The target was 50S ribosomal protein L29 from Flavobacteriales.

Target sequence: MAQSLTTKKEEFDFIKGDFAAEDAQEIIRHLFTKKISFHELKSFSAQIQFGKSDQDSLDRIKILKNRMSAIEKEILIAKEQSKTVRLSSKIYIELI

Starting nanobody (the binder), numbered sequentially along its chain: EVQLVESGGGLVQAGGSLRLSCVASGITTDVDGMAWYRQPPGNERDWVATIGVLFTMYADSVKGRFTVSRDNAKNTLYLQMNSLEPEDTATYYCWDLFRDIWGQGTLVTVSS

Structure prediction before any mutation:
Amino acid sequence: MAQSLTTKKEEFDFIKGDFAAEDAQEIIRHLFTKKISFHELKSFSAQIQFGKSDQDSLDRIKILKNRMSAIEKEILIAKEQSKTVRLSSKIYIELI
Amino acid sequence: EVQLVESGGGLVQAGGSLRLSCVASGITTDVDGMAWYRQPPGNERDWVATIGVLFTMYADSVKGRFTVSRDNAKNTLYLQMNSLEPEDTATYYCWDLFRDIWGQGTLVTVSS
């Protein structure tokens, strides 16, 4: 008799709404800046303690900066066209 | 191509103040990780202060006396140094975390 694998995957809305361009910009910049700061701190701590760069953290910062810039360009287009921005993001949690 | 140029060093008496500048040539973003290091004569380069997008950090030896800040419109990093001591005598360098590049340094001499 095969055991049924029941994994509880919880899903929570993180961002869900229609926003004016200026509000969407603020939300996006805040979120990405916080993530970038996390990786900055990790990389500086490694450099100060060990004299070694944390290449994974540096790579992640680059990705985050590029992604933020790309999203901001989309929001600017919405602002120029007087359109509302729909943002949606979810957090999935699974204990493994 | 990005280059870092430090300035503002010089001779100052103990207890005095100096403000160092590090101008970045090229385009930088609002999100930058930069630091100040110093190399005392005959010694290794020591970390002084770090500025990230949401934080600053300081070496214990300079806490409360030095302040790191930046002006993104001018692509400039600053180090305000107050209550200077002879032990602060060093060549001061700025460092860009992202590009792993250093400036040429600016000499600070603190006399008794």
């Amino acid at each position: 008799m095969a055991q049924s694998l029941t994994t509880k995957k919880e899903e929570f809305d993180f961002i869900k709404g229609d926003f004016a361009a200026e509000d969407a910009q603020e939300i996006i910049r805040h979120l990405f800046t916080k993530k970038i700061s996390f990786h900055e701190l990790k990389s500086f701590s490694a450099q100060i303690q060990f004299g070694k760069s944390d290449q994974d953290s540096l790579d992640r910062i680059k990705i985050l900066k590029n992604r933020m810039s790309a999203i901001e360009k989309e929001i600017l287009i919405a602002k120029e066209q007087s359109k509302t921005v729909r943002l949606s993001s979810k957090i999935y949690i699974e204990l493994i | 191509e990005v280059q870092l140029v430090e300035s503002g060093g010089g001779l100052v008496q103990a207890g005095g103040s100096l403000r160092l500048s590090c101008v970045a040539s090229g385009i930088t973003t609002d999100v930058d990780g930069m630091a100040w290091y110093r190399q005392p004569p005959g010694n290794e380069r020591d970390w002084v202060a770090t500025i990230g997008v949401l934080f600053t950090m300081y070496a214990d030896s300079v806490k409360g006396r030095f302040t790191v800040s930046r002006d993104n419109a001018k692509n400039t990093l600053y180090l305000q140094m107050n209550s200077l001591e002879p032990e602060d005598t060093a060549t001061y360098y700025c460092w860009d975390l992202f590009r792993d590049i250093w400036g040429q340094g600016t000499l600070v001499t603190v006399s008794s």

All structures and effects on binding described here were predicted by computation, and none was tested experimentally.

## Mutant 1: F55L

Binder F55, in CDR2, lay against target E40, L41 and F44. With leucine in its place, the mutant ranked worse than the starting design, which remained the reference. No reliable binding mode emerged. In this background, the smaller side chain may have covered the patch less well.

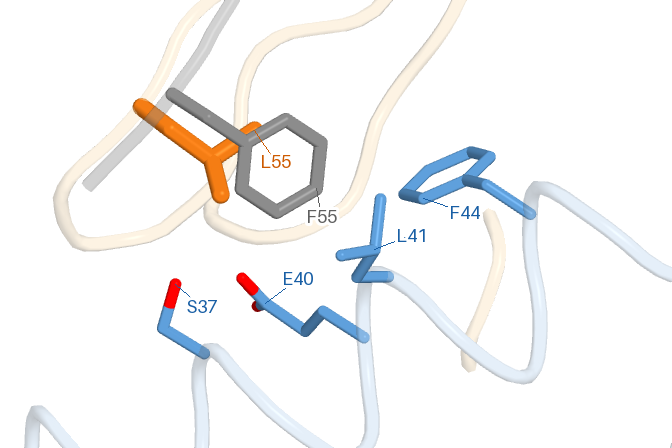
F55L beside target S37, E40, L41 and F44, with the old side chain in gray, the new one in orange and target residues in blue. Throughout, dashed lines are the polar contacts of just the one model drawn; some don't hold up in repeat predictions, and the text doesn't count them.

## Mutant 2: T50M, F55Y

Two CDR2 residues were substituted: T50, which touched target F44, and F55, which touched E40, L41 and F44. The ranking was essentially unchanged, and the reference was kept. M50 reached both L41 and F44, while Y55 retained only L41. A gain at one position may have offset a loss at the other.

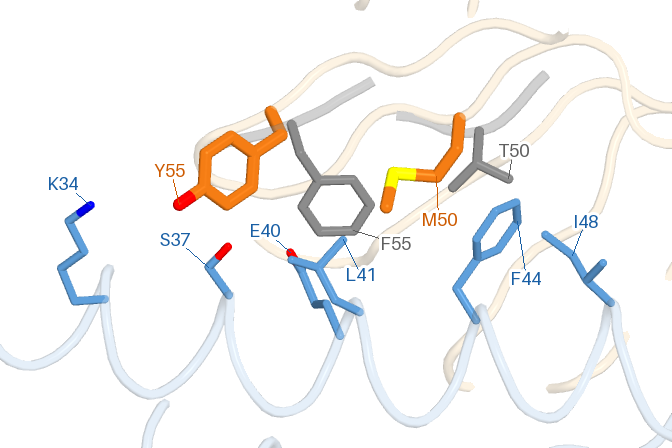
T50M and F55Y near target S37, E40, L41, F44 and I48.

## Mutant 3: T50L, F55L, L97F

This mutant altered T50 and F55, both on target F44, along with CDR3 residue L97, which contacted target S43, F44 and L58. It ranked worse, and its position on the target was uncertain. F55L had already been unfavorable alone, so the effects of the other two substitutions could not be judged.

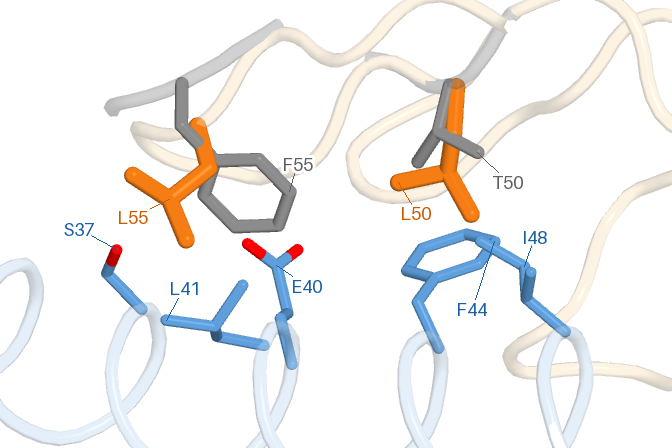
T50L and F55L overlaid on the reference pose, near target E40, L41, F44 and I48.

## Mutant 4: V31I, L97V

V31 in CDR1 had no persistent contact with the target, whereas L97 lay against target S43, F44 and L58. The pair ranked far worse and gave no dependable complex. Valine's shorter reach at this nonpolar patch was a plausible cause, though V31I could have contributed.

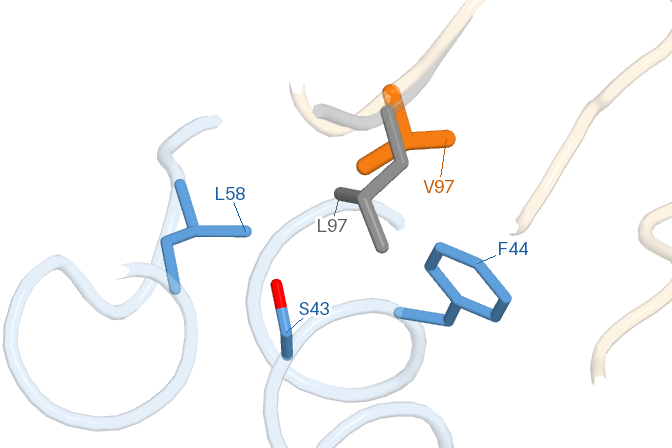
L97V beside target S43, F44 and L58.

## Mutant 5: D32L, T50R, L97F

In the reference, CDR1 residue D32 grazed target E40, T50 touched F44, and L97 contacted S43, F44 and L58. Substituting all three gave a far worse ranking, with no well-defined placement. A long, charged arginine and a bulkier phenylalanine may have fitted poorly around target F44, but no single cause was established.

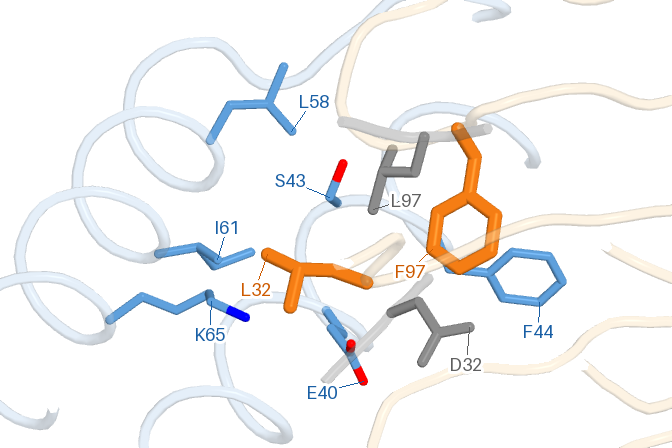
D32L and L97F near target E40, S43, F44, L58, I61 and K65.

## Mutant 6: L97K

Lysine alone replaced the leucine that met target S43, F44 and L58. This mutant ranked far worse and could not be placed reliably. Burying a charge against F44 and L58 would cost hydration, which suggested that this position needed a nonpolar side chain.

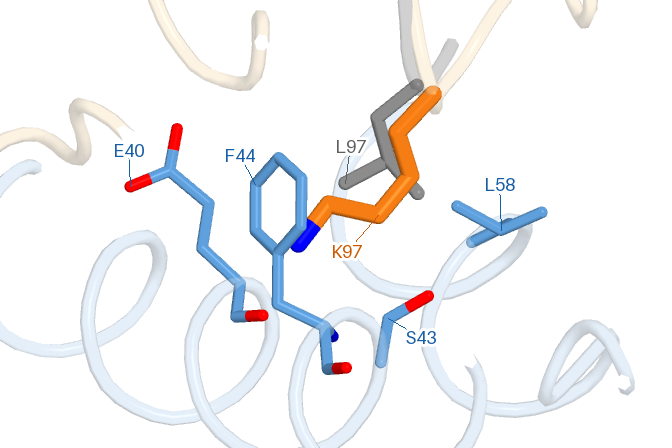
L97K overlaid on the reference pose, beside target E40, S43, F44 and L58.

## Mutant 7: F98L

F98 in CDR3 rested against target I61, K62 and K65. The leucine mutant ranked far better and became the reference. L98 kept K62 and K65 and contacted L58 in place of I61. The smaller, more flexible side chain may have let the loop settle more comfortably against the helix. In this model, binder D30 and D32 also formed salt bridges with target R29 and K65, respectively.

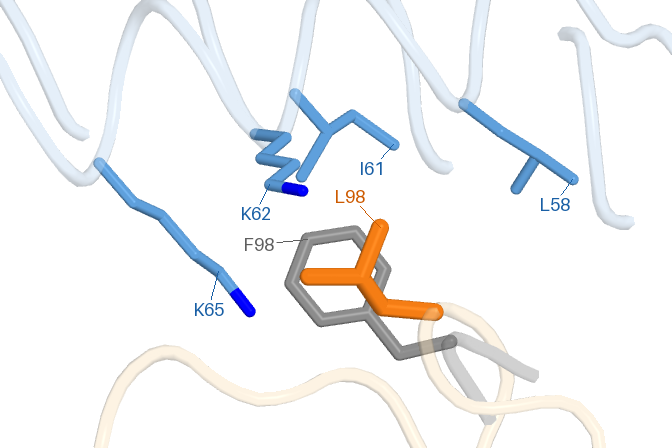
F98L among target L58, I61, K62 and K65.

## Mutant 8: L54Y

CDR2 residue L54 lay against target K34 and S37. Tyrosine there ranked worse than the F98L reference. Y54 kept those contacts and added a hydrogen bond to T33, but neighboring binder V53 lost its packing against target I36, S37 and E40. The large ring probably shifted the loop, costing more than the new bond provided.

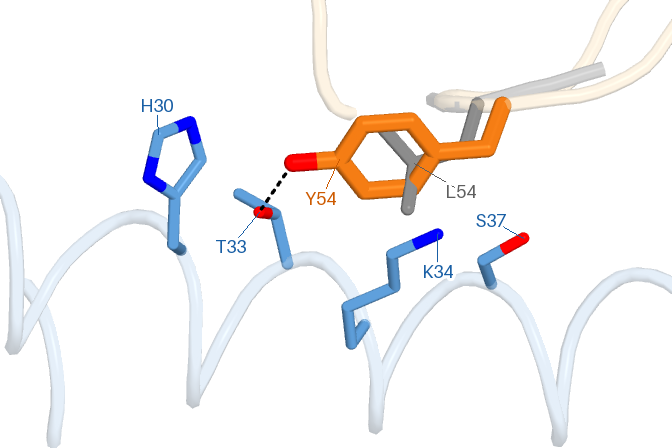
L54Y beside target H30, T33, K34 and S37.

## Mutant 9: D30G, G52A, L97I

D30 in CDR1 formed a salt bridge with target R29, G52 in CDR2 lightly contacted E40, and L97 touched E40, S43, F44 and L58. The triple mutant ranked far worse, and no credible binding mode was found. The missing charge, the added methyl group or isoleucine's different branching could each have contributed.

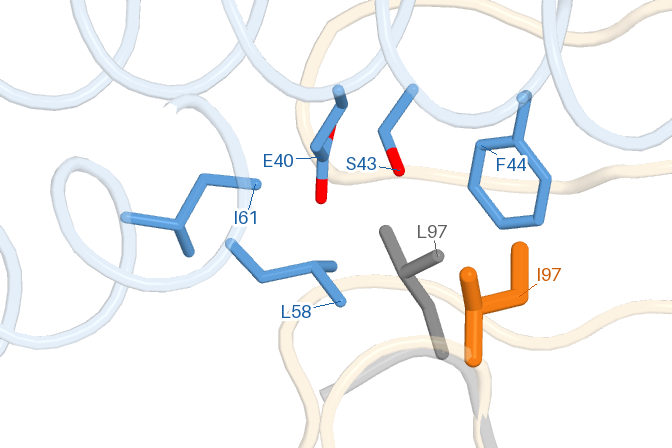
L97I overlaid on the reference pose, near target E40, S43, F44, L58 and I61.

## Mutant 10: D32Q, G52R, F55S

These substitutions replaced D32, paired with target K65; G52, at the edge of E40; and F55, which covered S37, E40, L41 and F44. A far worse ranking followed, without a dependable model of the complex. The mutant removed a charge partner and a large nonpolar side chain while adding bulk at a glycine, and any of these might have been responsible.

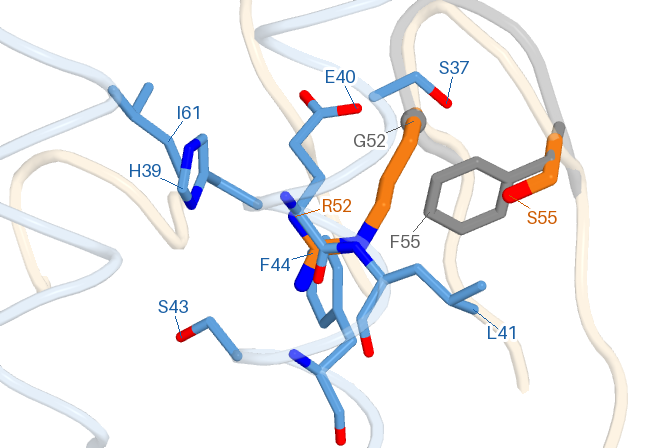
G52R and F55S overlaid on the reference pose, near target S37, H39, E40, L41 and F44.

## Mutant 11: T50S, L54D

T50 contacted target F44, and L54 contacted K34 and S37. Together the substitutions ranked better, and both joined F98L in the new reference. S50 still touched F44. D54 lay against T33, formed a salt bridge with K34 and hydrogen-bonded to S37. A short acidic side chain appeared to suit this polar, positively charged spot, although its effect was not separated from that of T50S.

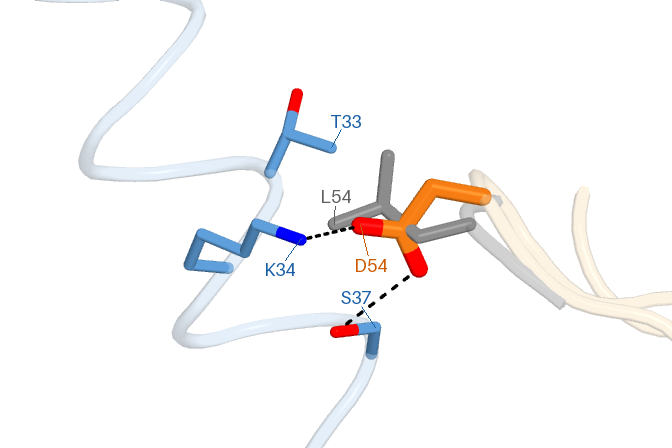
L54D beside target T33, K34 and S37.

## Mutant 12: D32S, G52N

D32 formed a salt bridge with target K65 while sitting near the like-charged E40, and G52 skimmed E40 and F44. This pair ranked worse. S32 made only marginal contact with E40, while N52 hydrogen-bonded to S37 and E40. The backbone of binder V31 gained a hydrogen bond to target K65, and binder D54 packed against S37. However, V53 lost contact with target T33, I36 and S37. That loss and the missing salt bridge probably outweighed the gains.

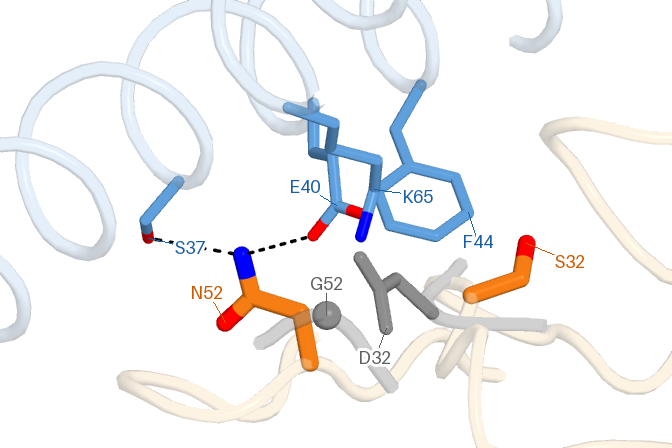
D32S and G52N near target S37, E40, F44 and K65.

## Mutant 13: D30T, V53F

D30 now paired with target K65. V53 lay against T33, I36, S37 and E40, and its backbone hydrogen-bonded to E40. Substituting both produced a worse ranking. T30 had no lasting target contact. F53 kept T33, I36 and the backbone bond and reached K65 and M68, but no longer packed against S37 or E40. The ring may have been too large for valine's site, though the lost salt bridge was another possible cause.

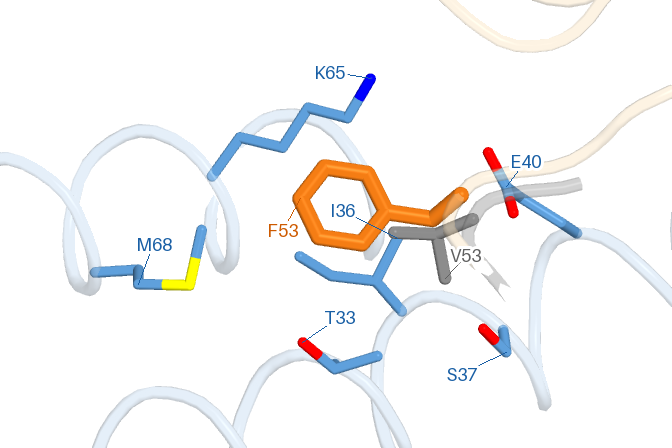
V53F near target T33, I36, S37, E40, K65 and M68.

## Mutant 14: G52A, L97F

G52 had faint contacts with target E40 and F44, and L97 touched E40, S43, F44 and L58. The mutant ranked far worse. A52 rested against E40 and F97 met the same residues as leucine, so the contacts did not explain the drop. Crowding was possible at either position, since both side chains had grown.

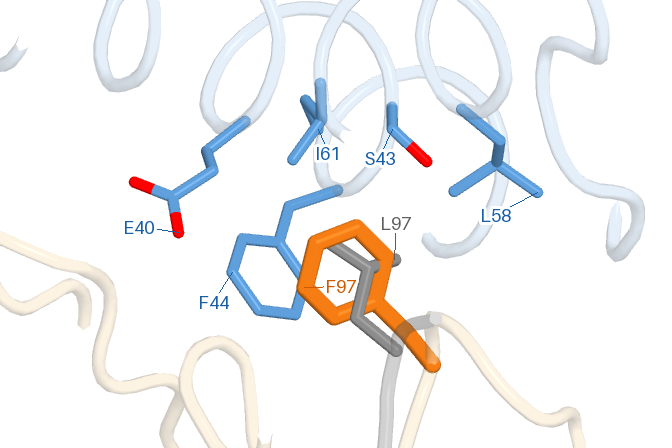
L97F near target E40, S43, F44, L58 and I61.

## Mutant 15: V53E

Glutamate replaced the valine that lay against target T33, I36, S37 and E40. It ranked far worse, and the binder had no well-defined position. A negative charge beside acidic E40 and nonpolar I36 would probably be both repelled and poorly hydrated.

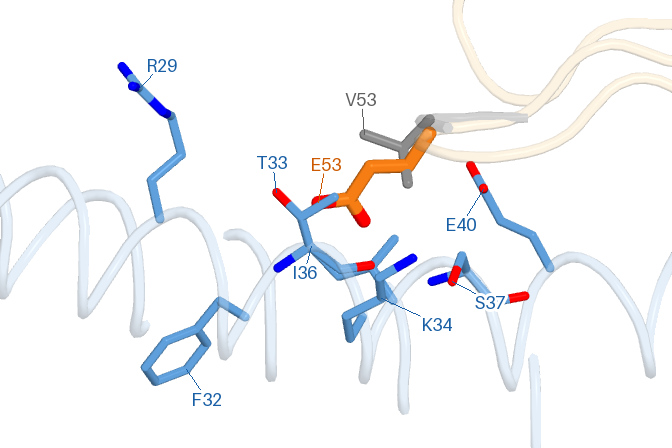
V53E overlaid on the reference pose, near target T33, I36, S37 and E40.

## Mutant 16: V53A

The same valine, with its contacts from target T33 to E40, was shortened to alanine. The ranking held about level, and valine was retained. A53 kept only the I36 contact and the backbone hydrogen bond to E40. A small, uncharged residue that preserved these appeared to be sufficient.

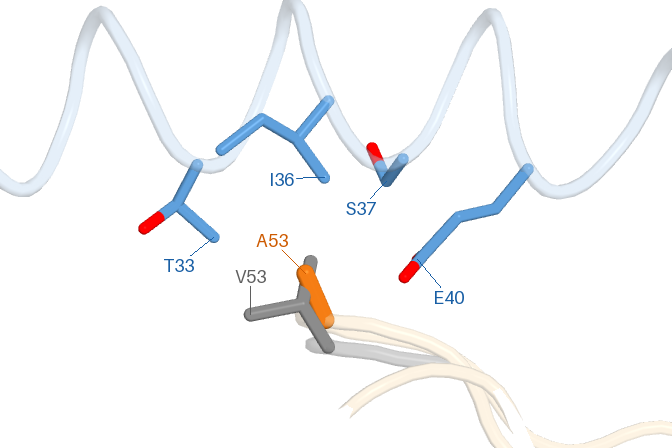
V53A beside target T33, I36, S37 and E40.

## Mutant 17: D30N

Asparagine replaced the aspartate that formed a salt bridge with target K65. The mutant ranked on a par with the reference and was not carried forward. N30 made no consistent target contact, so the bridge seemed dispensable, perhaps because binder D32 could also pair with K65. This pointed toward V53F as the likelier problem in mutant 13.

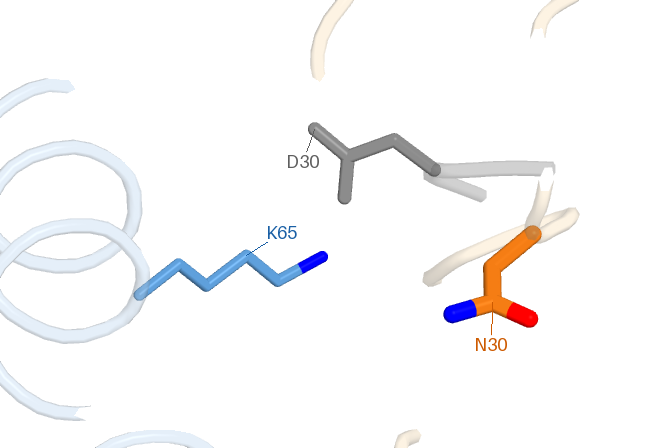
D30N near target K65.

## Mutant 18: F55L

F55L was revisited in the current reference, where F55 touched target S37, E40, L41 and F44. The ranking showed little change, and phenylalanine stayed. L55 kept E40, L41 and F44, and binder M57 gained contact with F44, while D54 lost its hydrogen bond to S37. The contrast with mutant 1 suggested that the intervening substitutions had made the interface less dependent on this ring.

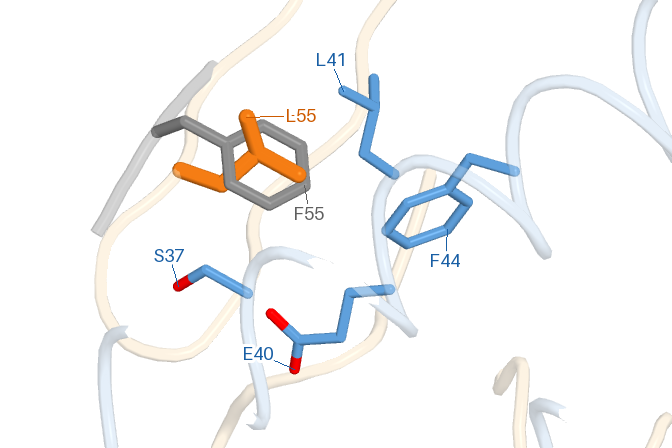
F55L beside target S37, E40, L41 and F44.

## Mutant 19: G33S, S50A, R99K

G33 in CDR1 hydrogen-bonded to target E40 through its backbone, S50 touched F44, and R99 in CDR3 had no stable target contact. The combination ranked better and became the reference. S33 both hydrogen-bonded to E40 and lay against it, while L97 lost its E40 contact. A50 stayed on F44, and K99 remained unengaged. Serine may have accommodated the carboxylate better, and alanine may have suited the aromatic surface, but neither substitution was tested alone.

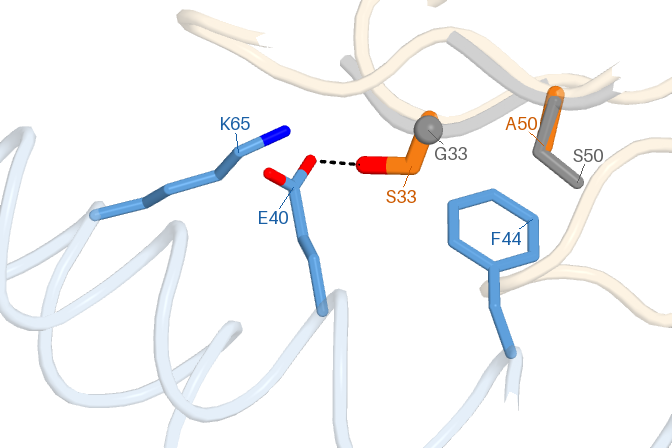
G33S and S50A near target E40, F44 and K65.

## Final design and target preferences

Mutant 19 was the best design overall and ranked far better than the start, with a confidently predicted interface. It carried G33S, T50A, L54D, F98L and R99K.

Final sequence: EVQLVESGGGLVQAGGSLRLSCVASGITTDVDSMAWYRQPPGNERDWVAAIGVDFTMYADSVKGRFTVSRDNAKNTLYLQMNSLEPEDTATYYCWDLLKDIWGQGTLVTVSS

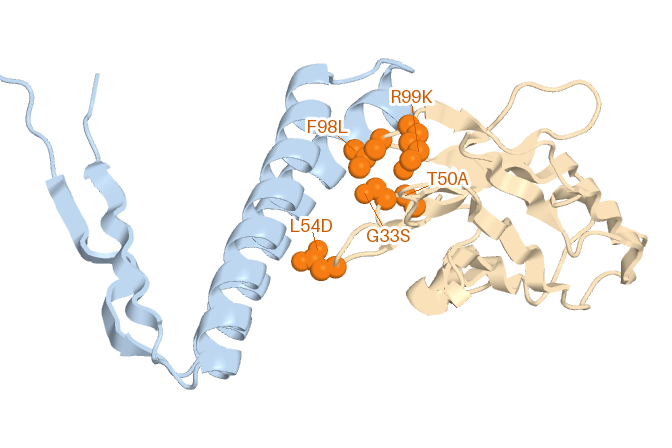
The final complex, with the target in pale blue, the binder in pale orange and side chains that differ from the start as orange spheres.

The predictions favored nonpolar coverage of the helical surface around target F44. Binder A50, F55, W95 and L97 all met this residue, while M57 and W47 covered target L41 and I48. Position 55 accepted phenylalanine or, in the later background, leucine. Leucine was also preferred over phenylalanine at 98, which faced target I61 in the final model.

Around this core, the predictions favored short polar side chains matched to their partners: serine at 33 for target E40, aspartate at 54 for K34 and S37, and aspartate at 32 for K65, although each was supported only by combined substitutions. The charge at 30 appeared optional. Position 53 suited a small nonpolar residue with its backbone bonded to target E40.

The models disfavored lysine at 97, glutamate at 53 and tyrosine at 54. Every mutant that replaced L97 or G52 ranked worse, though G52 was never changed alone. New hydrogen bonds did not improve predicted binding when V53 lost its packing against the target helix.